# Designing a minibinder against a DinB-like domain-containing protein

Target, a DinB-like domain-containing protein (possibly a single domain): MILTSIGSYPDAMDQQARSLHGPWRLNPQSWSVTEYVCHVSDSLRTWAERMIGVVVTGTTDVDSFSPDELATARRYGASTLTGALWGLRKASQEWVEAFSSVRDPHSILIHRVRGPQSILEIARGNEHDALHHLWDLSRIQETCVTTD

Starting 74-residue minibinder: MLSREEALYELEYFLPEMLEALDAVAGGDPVTPSKSSDYDGPSSPVDPIFRTVEDVERELAEYVRFIERLLRSQ

The predicted pose of the binder on its target:
């Protein structure tokens, strides 16, 4: 049940994005709408690859990276919202397939910074991240559509 | 898109993070919001730092209202 929300997340994001403009942001220091979508796409894709790594190689240790450094290195700000939403749909599909391939969701991955987490705990965190960033878009909408 | 069960699950995930933030700011330690955007590192992109109990309470209230809106959109 929880995990169907990641599968449906691209549709929710498409609905939210209909009232948004890709370059909108809460302030100059925060991510834009497009950058948030790119971030969630890369987060889902990265965790999908980590889960597949367990299935294919038995690798449980995963490295850390900075999301902000990745956003810069991959030039999220240069993407279009339409392209970012398309990429999100692909990343969501990859994530669902990867999670479905895991035999035991209580298997442990060891993140360099966060420590040991079960795949089920990781999946719950991935759902929270996606939902939280949907909230970030709603805050941008409330700020940028109004004169406040 | 969000069922009642999914909403309760999300709140159960979110509340402990907010309670930890509340305890820290009450003790005088500013905290970054408990936002999942830094799953892969110690830093979060440009999120506000919670410095007061009011900051934490405002964030929690806004998130609860957001979840309620998703429930009503079913």
């Amino acid at each position: 049940m929880i995990l169907t929300s990641i599968g449906s997340y691209p549709d929710a994001m498409d609905q939210q994005a209909r009232s948004l403009h890709g370059p909108w942001r809460l302030n100059p220091q925060s991510w834009s709408v497009t950058e948030y979508v790119c971030h969630v796409s890369d987060s889902l894709r990265t965790w999908a690859e980590r889960m597949i790594g367990v299935v294919v190689t038995g690798t449980t240790d995963v490295d850390s990276f900075s999301p902000d450094e990745l956003a810069t290195a991959r030039r999220y700000g240069a993407s279009t919202l339409t392209g970012a939403l398309w990429g999100l749909r692909k990343a969501s599909q990859e994530w669902v397939e990867a999670f479905s391939s895991v035999r035991d969701p209580h298997s442990i991955l060891i993140h360099r910074v966060r420590g040991p987490q079960s795949i089920l705990e990781i999946a719950r965190g991935n759902e929270h991240d996606a939902l939280h960033h949907l909230w970030d878009l709603s805050r941008i909408q409330e700020t940028c559509v109004t004169t406040d | 898109m969000l069922s009642r069960e999914e909403a309760l699950y999300e709140l159960e995930y979110f509340l402990p993070e907010m309670l930890e933030a509340l305890d820290a700011v009450a003790g005088g330690d500013p905290v970054t919001p408990s936002k999942s955007s830094d799953y892969d590192g110690p830093s979060s992109p440009v999120d506000p730092i919670f410095r007061t109990v009011e900051d934490v309470e405002r964030e929690l209230a806004e998130y609860v209202r957001f979840i309620e809106r998703l429930l009503r959109s079913q």

The site centres on the target helix spanning Glu121 to Glu142, with neighbouring helices and loops around Phe65 and His111. The binder presents two helices and a connecting loop. All structures and binding outcomes here come from computation, not measurement.

Mutations are always in the binder. Each variant is made from, and compared with, the reference: the best design so far.

## 1. p.Val46Gln + p.Tyr63Val

What comes of glutamine in the loop and valine in helix 2?

The variant scores below the starting design, which remains the reference. Val46 originally rests against target Gln29 and Ser30, and Tyr63 against target His132 and Trp135. Losing that aromatic packing may hurt, but the variant cannot be placed reliably, and either mutation could be responsible.

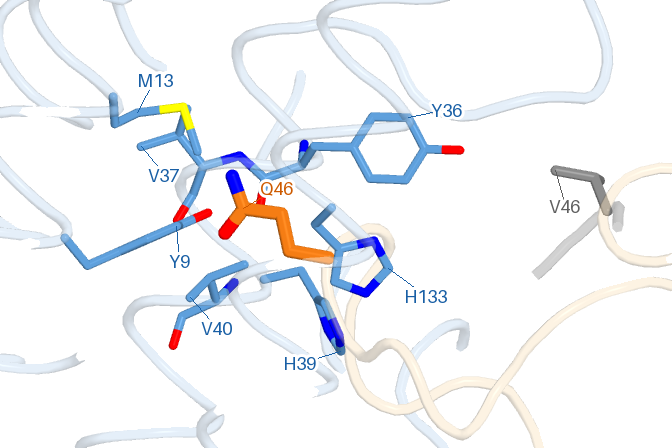
p.Val46Gln is overlaid on the reference pose near target Tyr36, His39 and His133, with the old side chain gray, the new orange and target residues blue. The close-ups each come from a single predicted structure, whose polar contacts are dashed; the description keeps to bonds found in a majority of the models.

## 2. p.Glu5Met + p.Tyr9Gln

How does helix 1 respond to this pair?

The variant scores about level with the reference and is not kept. Glu5's packing against target Met1 becomes a light touch. Tyr9 lies against target Ile2 and hydrogen-bonds to target Arg124, whereas Gln9 only grazes target Met1 and Arg124. The original contacts therefore seem dispensable.

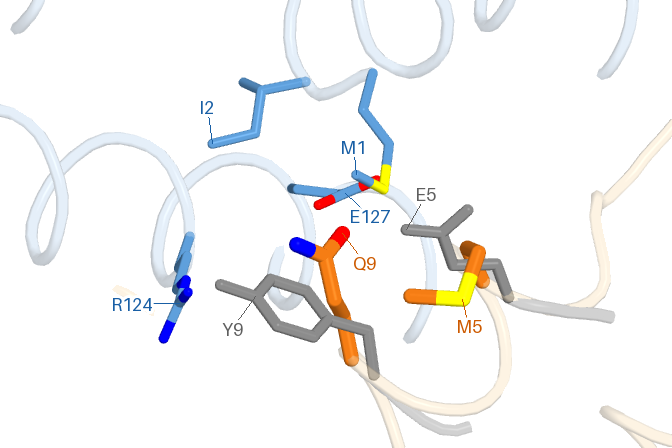
p.Tyr9Gln and p.Glu5Met appear with target Met1, Ile2, Arg124 and Glu127.

## 3. p.Pro45Tyr + p.Phe66Gln

What if the loop gains an aromatic ring while helix 2 gives one up?

By the model, binding is less likely, so the reference stays. Pro45 has no lasting contact, but Phe66 nestles among target Leu131, Leu134, Trp135 and Ser138. Polar glutamine probably suits this largely hydrophobic patch poorly, though there is no dependable pose to confirm it.

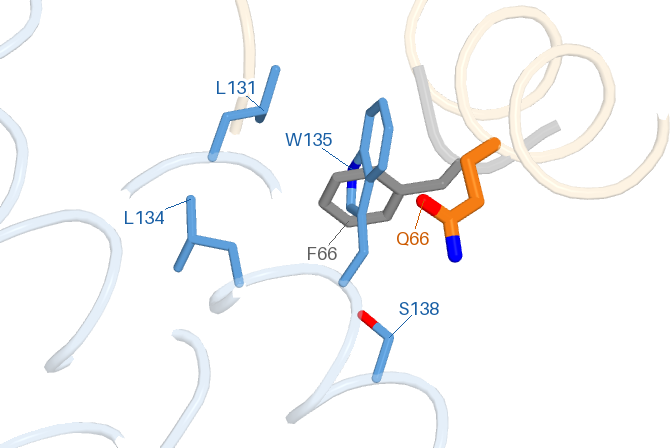
p.Phe66Gln is shown with target Leu131, Leu134, Trp135 and Ser138.

## 4. p.Glu6Ile + p.Pro45Tyr

How does the same loop tyrosine fare alongside isoleucine in helix 1?

This pair scores below the reference and is dropped. Glu6 only brushes target Met1, Thr4 and Ser5, Pro45 has no steady partner, and the variant's placement is uncertain, so contacts do not explain the result. Tyr45, now in two unfavorable pairs, is a suspect.

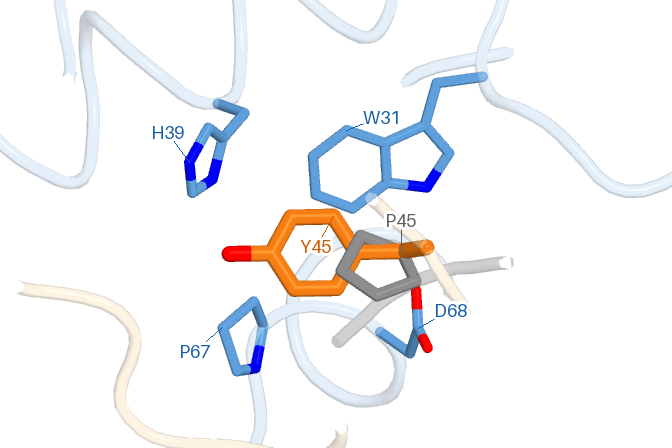
p.Pro45Tyr is drawn with target Trp31, His39, Pro67 and Asp68.

## 5. p.Tyr13Ser + p.Ser37Trp

What follows from shrinking a helix 1 residue and enlarging a loop residue?

The variant is less likely to bind, by the model, and is set aside. Tyr13 covers target Arg124, Gly125 and His128, while Ser37 skims target Pro67 and Asp129. No trustworthy pose emerges. Serine may be too small to replace the ring, or tryptophan may crowd the interface.

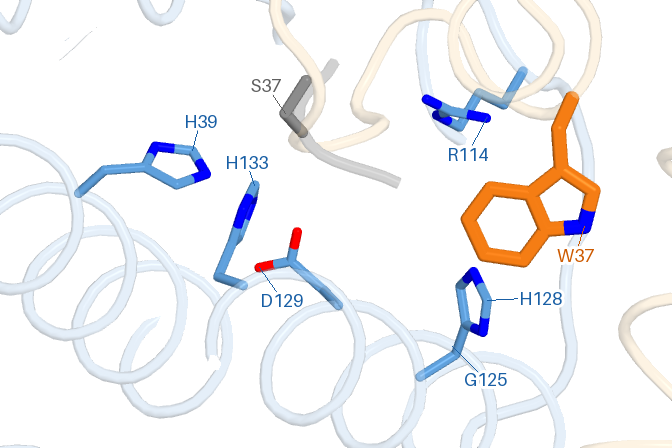
p.Ser37Trp is overlaid on the reference pose near target Arg114, His128 and Asp129.

## 6. p.Ser43Pro + p.Phe66Leu

Where do a loop proline and a helix 2 leucine leave the design?

It scores below the reference, which stands. Loop residue Ser43 has no stable contact, whereas Phe66 occupies the patch around target Leu131 and Trp135. The new contacts are unresolved. Leucine, though hydrophobic, may be a poor substitute for a flat ring, or proline may distort the loop.

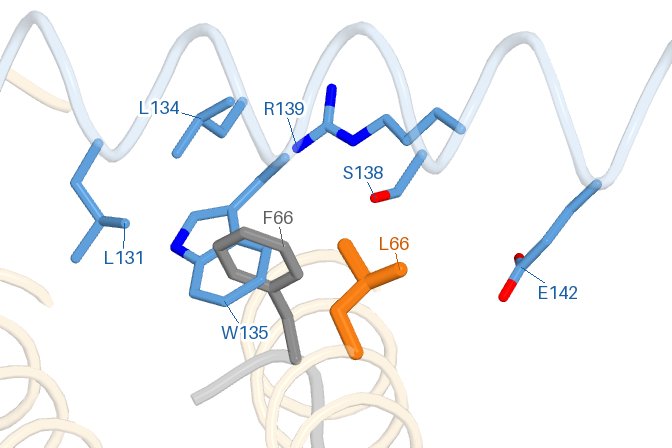
p.Phe66Leu appears with target Leu131, Leu134, Trp135 and Ser138.

## 7. p.Tyr39Pro + p.Val46Leu

What is the effect of these two loop mutations?

The model finds binding less likely, and neither is kept. In the reference, Tyr39 leans on target Arg114, and Val46 on target Gln29 and Ser30. The variant has no reliable placement. Leucine is the milder substitution, so proline's backbone constraint is the more plausible cause.

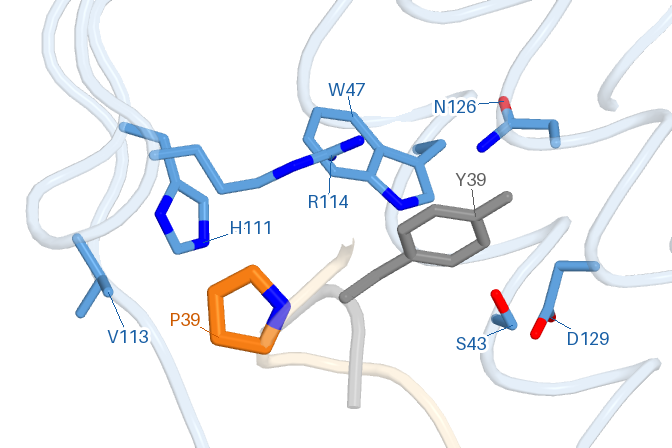
p.Tyr39Pro is shown with target Trp47, His111, Val113 and Arg114.

## 8. p.Tyr39Ser + p.Phe66Tyr

How do serine in the loop and tyrosine in helix 2 compare?

Predicted binding is essentially unchanged, and the reference stays. Ser39 scarcely reaches target Arg114, and binder Glu5 loses its packing with target Met1. Tyr66 gives up target Leu131 and Leu134, but still meets Trp135 and Ser138 and adds a hydrogen bond to the Trp135 backbone. A ring seems more useful at binder position 66 than at 39.

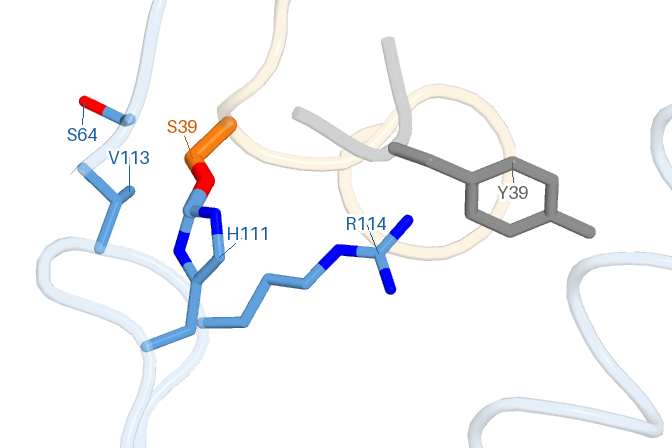
p.Tyr39Ser appears near target His111, Val113 and Arg114, with the reference overlaid on the variant's pose.

## 9. p.Pro45Ser + p.Glu59Tyr

What happens when the loop and helix 2 each receive a hydroxyl-bearing residue?

The variant scores above the reference and replaces it. Unlike Pro45, Ser45 settles against target Trp31. Tyr59 retains Glu59's packing with target Trp135 but forfeits its salt bridge to target Arg139. An aromatic neighbour may suit Trp135 better, or serine may free the loop to fit; their contributions cannot be separated.

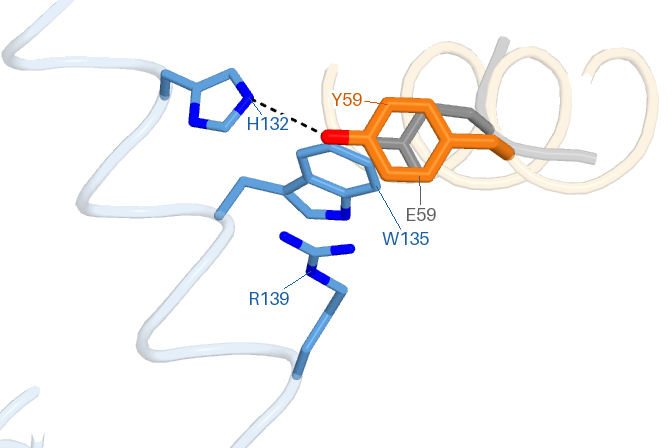
p.Glu59Tyr is drawn with target His132, Trp135 and Arg139.

## 10. p.Glu10Tyr + p.Tyr39Pro

How does the new reference take a helix 1 tyrosine and a loop proline?

The result scores below it and is discarded. Tyr10 lies against target Glu127, His128 and Leu131, but trades Glu10's hydrogen bond to His128 for one to target Ser5. Pro39 presses on target Val113, which Tyr39 only grazes in this reference.

Elsewhere, binder Asp40 and Tyr63 gain hydrogen bonds, while binder Tyr9 and Tyr13 lose some packing. Removing the acid or stiffening the loop may outweigh the added contacts.

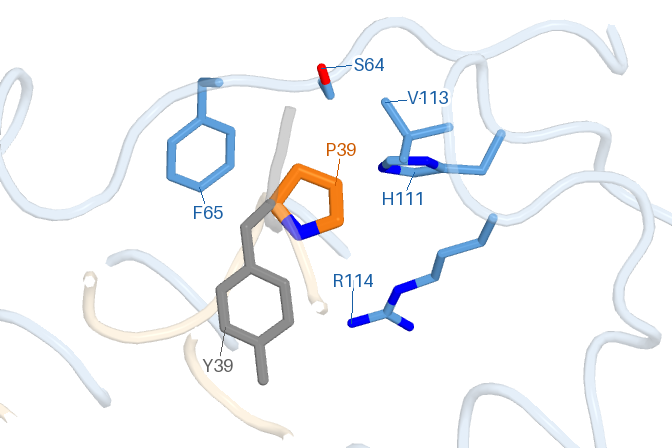
p.Tyr39Pro is shown with target Phe65, His111, Val113 and Arg114.

## 11. p.Tyr9Ala + p.Val46Phe

What if a ring leaves helix 1 and another enters the loop?

This variant is more likely to bind, by the model, and becomes the reference. Tyr9's packing with target Ile2, Arg124 and Glu127 gives way to a backbone hydrogen bond from Ala9 to Arg124. Val46, in the outgoing reference, contacts target Leu26, Asp136 and Arg139 and makes a backbone hydrogen bond to target Tyr36. Phe46 merely skims Tyr36 and Asp136. These sparser contacts do not explain the gain.

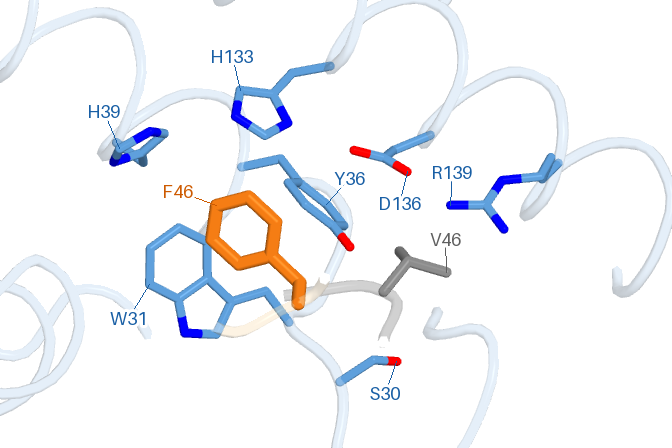
p.Val46Phe appears with target Tyr36, His133, Asp136 and Arg139.

## 12. p.Leu2Val + p.Asp40Trp

What do valine near the N-terminus and tryptophan in the loop do?

Together they score below the reference and are not kept. Leu2's packing with target Leu131 fades to a graze. Asp40 forms a salt bridge with target Arg50, a hydrogen bond with target His111, and packing and a backbone pairing with target Phe65. Trp40 loses all of these and just brushes target His128 in a shifted pose. Dismantling that polar network is probably the larger cost.

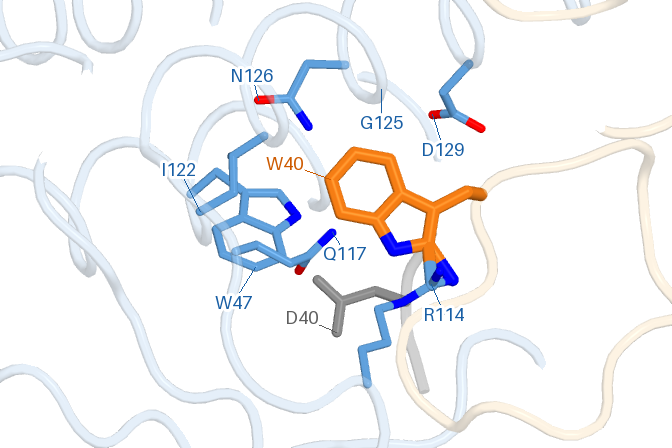
p.Asp40Trp appears near target Trp47, Arg114 and Asp129, with the reference overlaid on the variant's pose.

## 13. p.Glu10Thr + p.Glu62Pro

What results from replacing a glutamate in each helix?

The variant scores far below the reference and is rejected. Glu10 forms a salt bridge with target Arg124, hydrogen-bonds to target His128 and rests against target Leu131. Glu62 hardly touches target Trp135. With no credible pose, the cause is uncertain: threonine lacks the charge, and proline may disrupt helix 2.

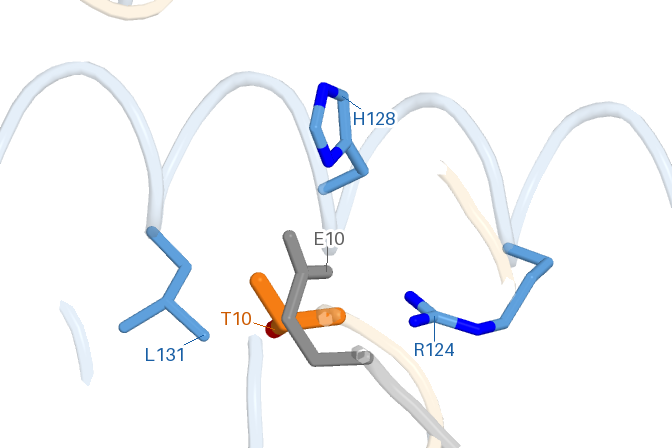
p.Glu10Thr is overlaid on the reference pose near target Arg124, His128 and Leu131.

## 14. p.Tyr39Gly + p.Glu62Asp

How does a loop glycine fare with a shorter acid in helix 2?

The variant roughly ties with the reference, which stays. Tyr39's packing against target Val113 and Arg114 dwindles to a faint Arg114 contact, and Asp62, like Glu62, only grazes target Trp135. The pose shifts and binder Ser45 gains packing with target Trp31, perhaps compensating. Tyr39's ring again looks optional.

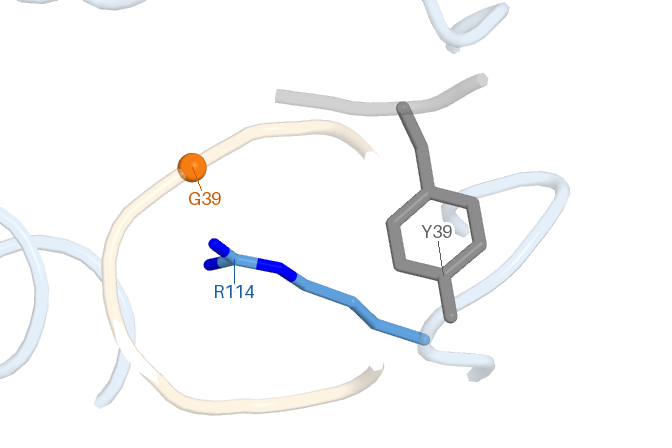
p.Tyr39Gly appears near target Arg114, with the reference overlaid on the variant's pose.

## 15. p.Glu10Asp + p.Pro33Ala

What about a shorter acid in helix 1 and alanine in the loop?

By the model, binding becomes more likely, and both mutations enter the reference. Asp10 loses the salt bridge to target Arg124 but keeps the hydrogen bond to target His128 and packing with target Leu131. Neither Pro33 nor Ala33 makes steady contact.

Binder Tyr59 gains target His132, binder Tyr63 moves from His132 to His128, and binder Arg69 loses a hydrogen bond to target Ser138. The shorter acid may let the helices seat better, though Ala33 could act indirectly.

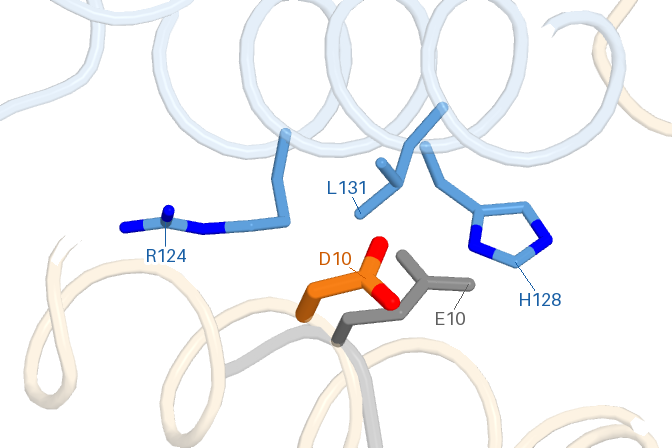
p.Glu10Asp is drawn with target Arg124, His128 and Leu131.

## 16. p.Asp10Tyr + p.Ser37Ala

How does tyrosine at position 10 fare with a loop alanine?

The model rates this variant far less likely to bind, so the reference holds. Tyr10 lies against target Glu127, His128 and Leu131 without the His128 hydrogen bond. Position 37 merely swaps a faint contact with target Pro67 for one with target Arg114. Binder Tyr13, Phe14 and Tyr39 lose packing with target Arg124, His128 and Arg114, respectively, suggesting that the bulky ring unsettles the wider interface.

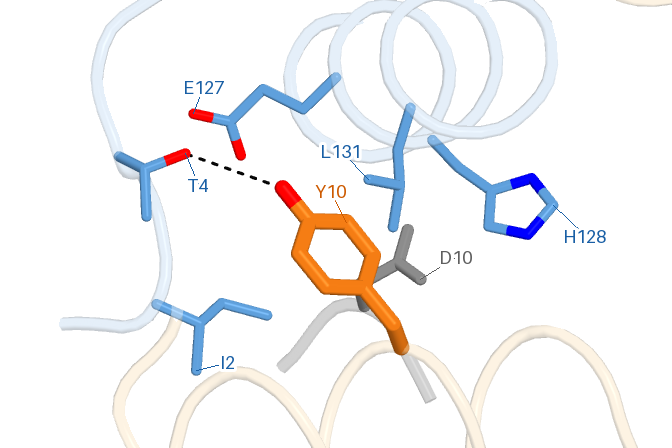
p.Asp10Tyr is shown with target Glu127, His128 and Leu131.

## 17. p.Glu6Gln + p.Lys35Gly

What happens when helix 1 and the loop each shed a charge?

The variant scores about the same as the reference and is not adopted. Glu6 rests against target Met1, close to the like charge of target Glu127; Gln6 only skims target Thr4 and Ser5. Position 35 has no steady partner either way.

As the pose shifts, binder Ser45 gains a hydrogen bond to target Trp31, binder Asp40 loses its hydrogen bonds to target Phe65, and binder Pro42 leaves target Gly125. These losses may offset any relief of repulsion.

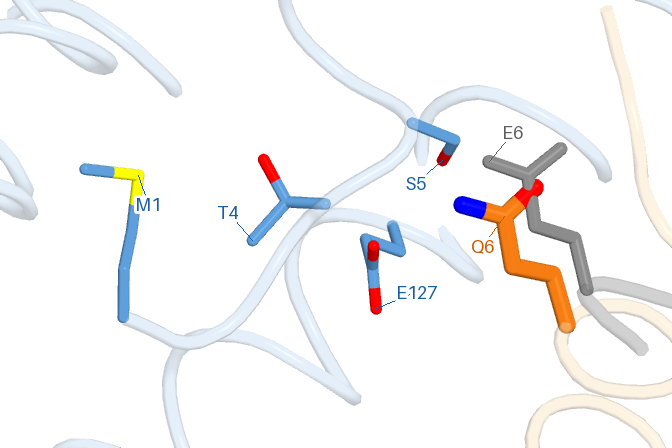
p.Glu6Gln appears with target Met1, Thr4, Ser5 and Glu127.

## The final design

Variant 15 is the overall best, carrying p.Tyr9Ala + p.Glu10Asp + p.Pro33Ala + p.Pro45Ser + p.Val46Phe + p.Glu59Tyr. It scores far above the start, and its interface is predicted with moderate confidence.

Final sequence: MLSREEALADLEYFLPEMLEALDAVAGGDPVTASKSSDYDGPSSSFDPIFRTVEDVERYLAEYVRFIERLLRSQ

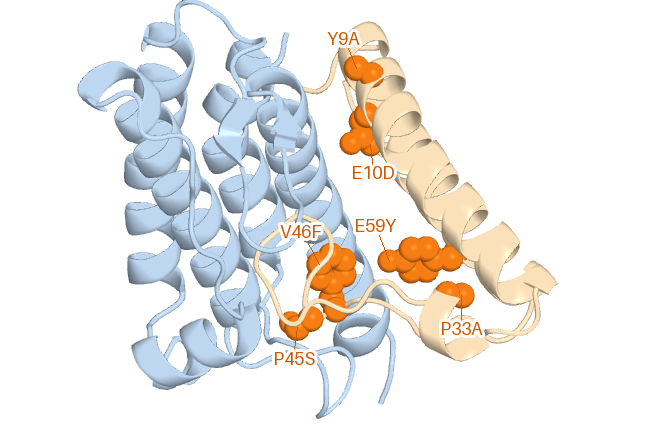
The whole final complex shows the target in pale blue, the binder in pale orange and side chains that differ from the start as orange spheres.

## What this target wants from a binder

Because every variant pairs two mutations, preferences at single positions are inferences.

On binder helix 1, the predictions favor an acid at position 10, with aspartate in the best design, hydrogen-bonded to target His128. The rings of Tyr13 and Phe14 rest against that same histidine.

On helix 2, they favor aromatic residues at 59, 63 and 66 around target Trp135, also covering target His128, Leu131, His132 and Leu134. Binder Leu2 and Ile67 add hydrophobic packing with target Leu131, and binder Arg69 pairs with target Glu142.

In the loop, they favor keeping Asp40 for target Arg50, Phe65 and His111. Serine at 45 and phenylalanine at 46 accompany predicted gains, with Phe46 finally resting against target His133. Binder positions 9 and 39 tolerate small residues.

The predictions argue against tyrosine at 10 or 45, proline at 39 or 62, a bulky replacement for Asp40, and removing the rings at 13, 63 or 66.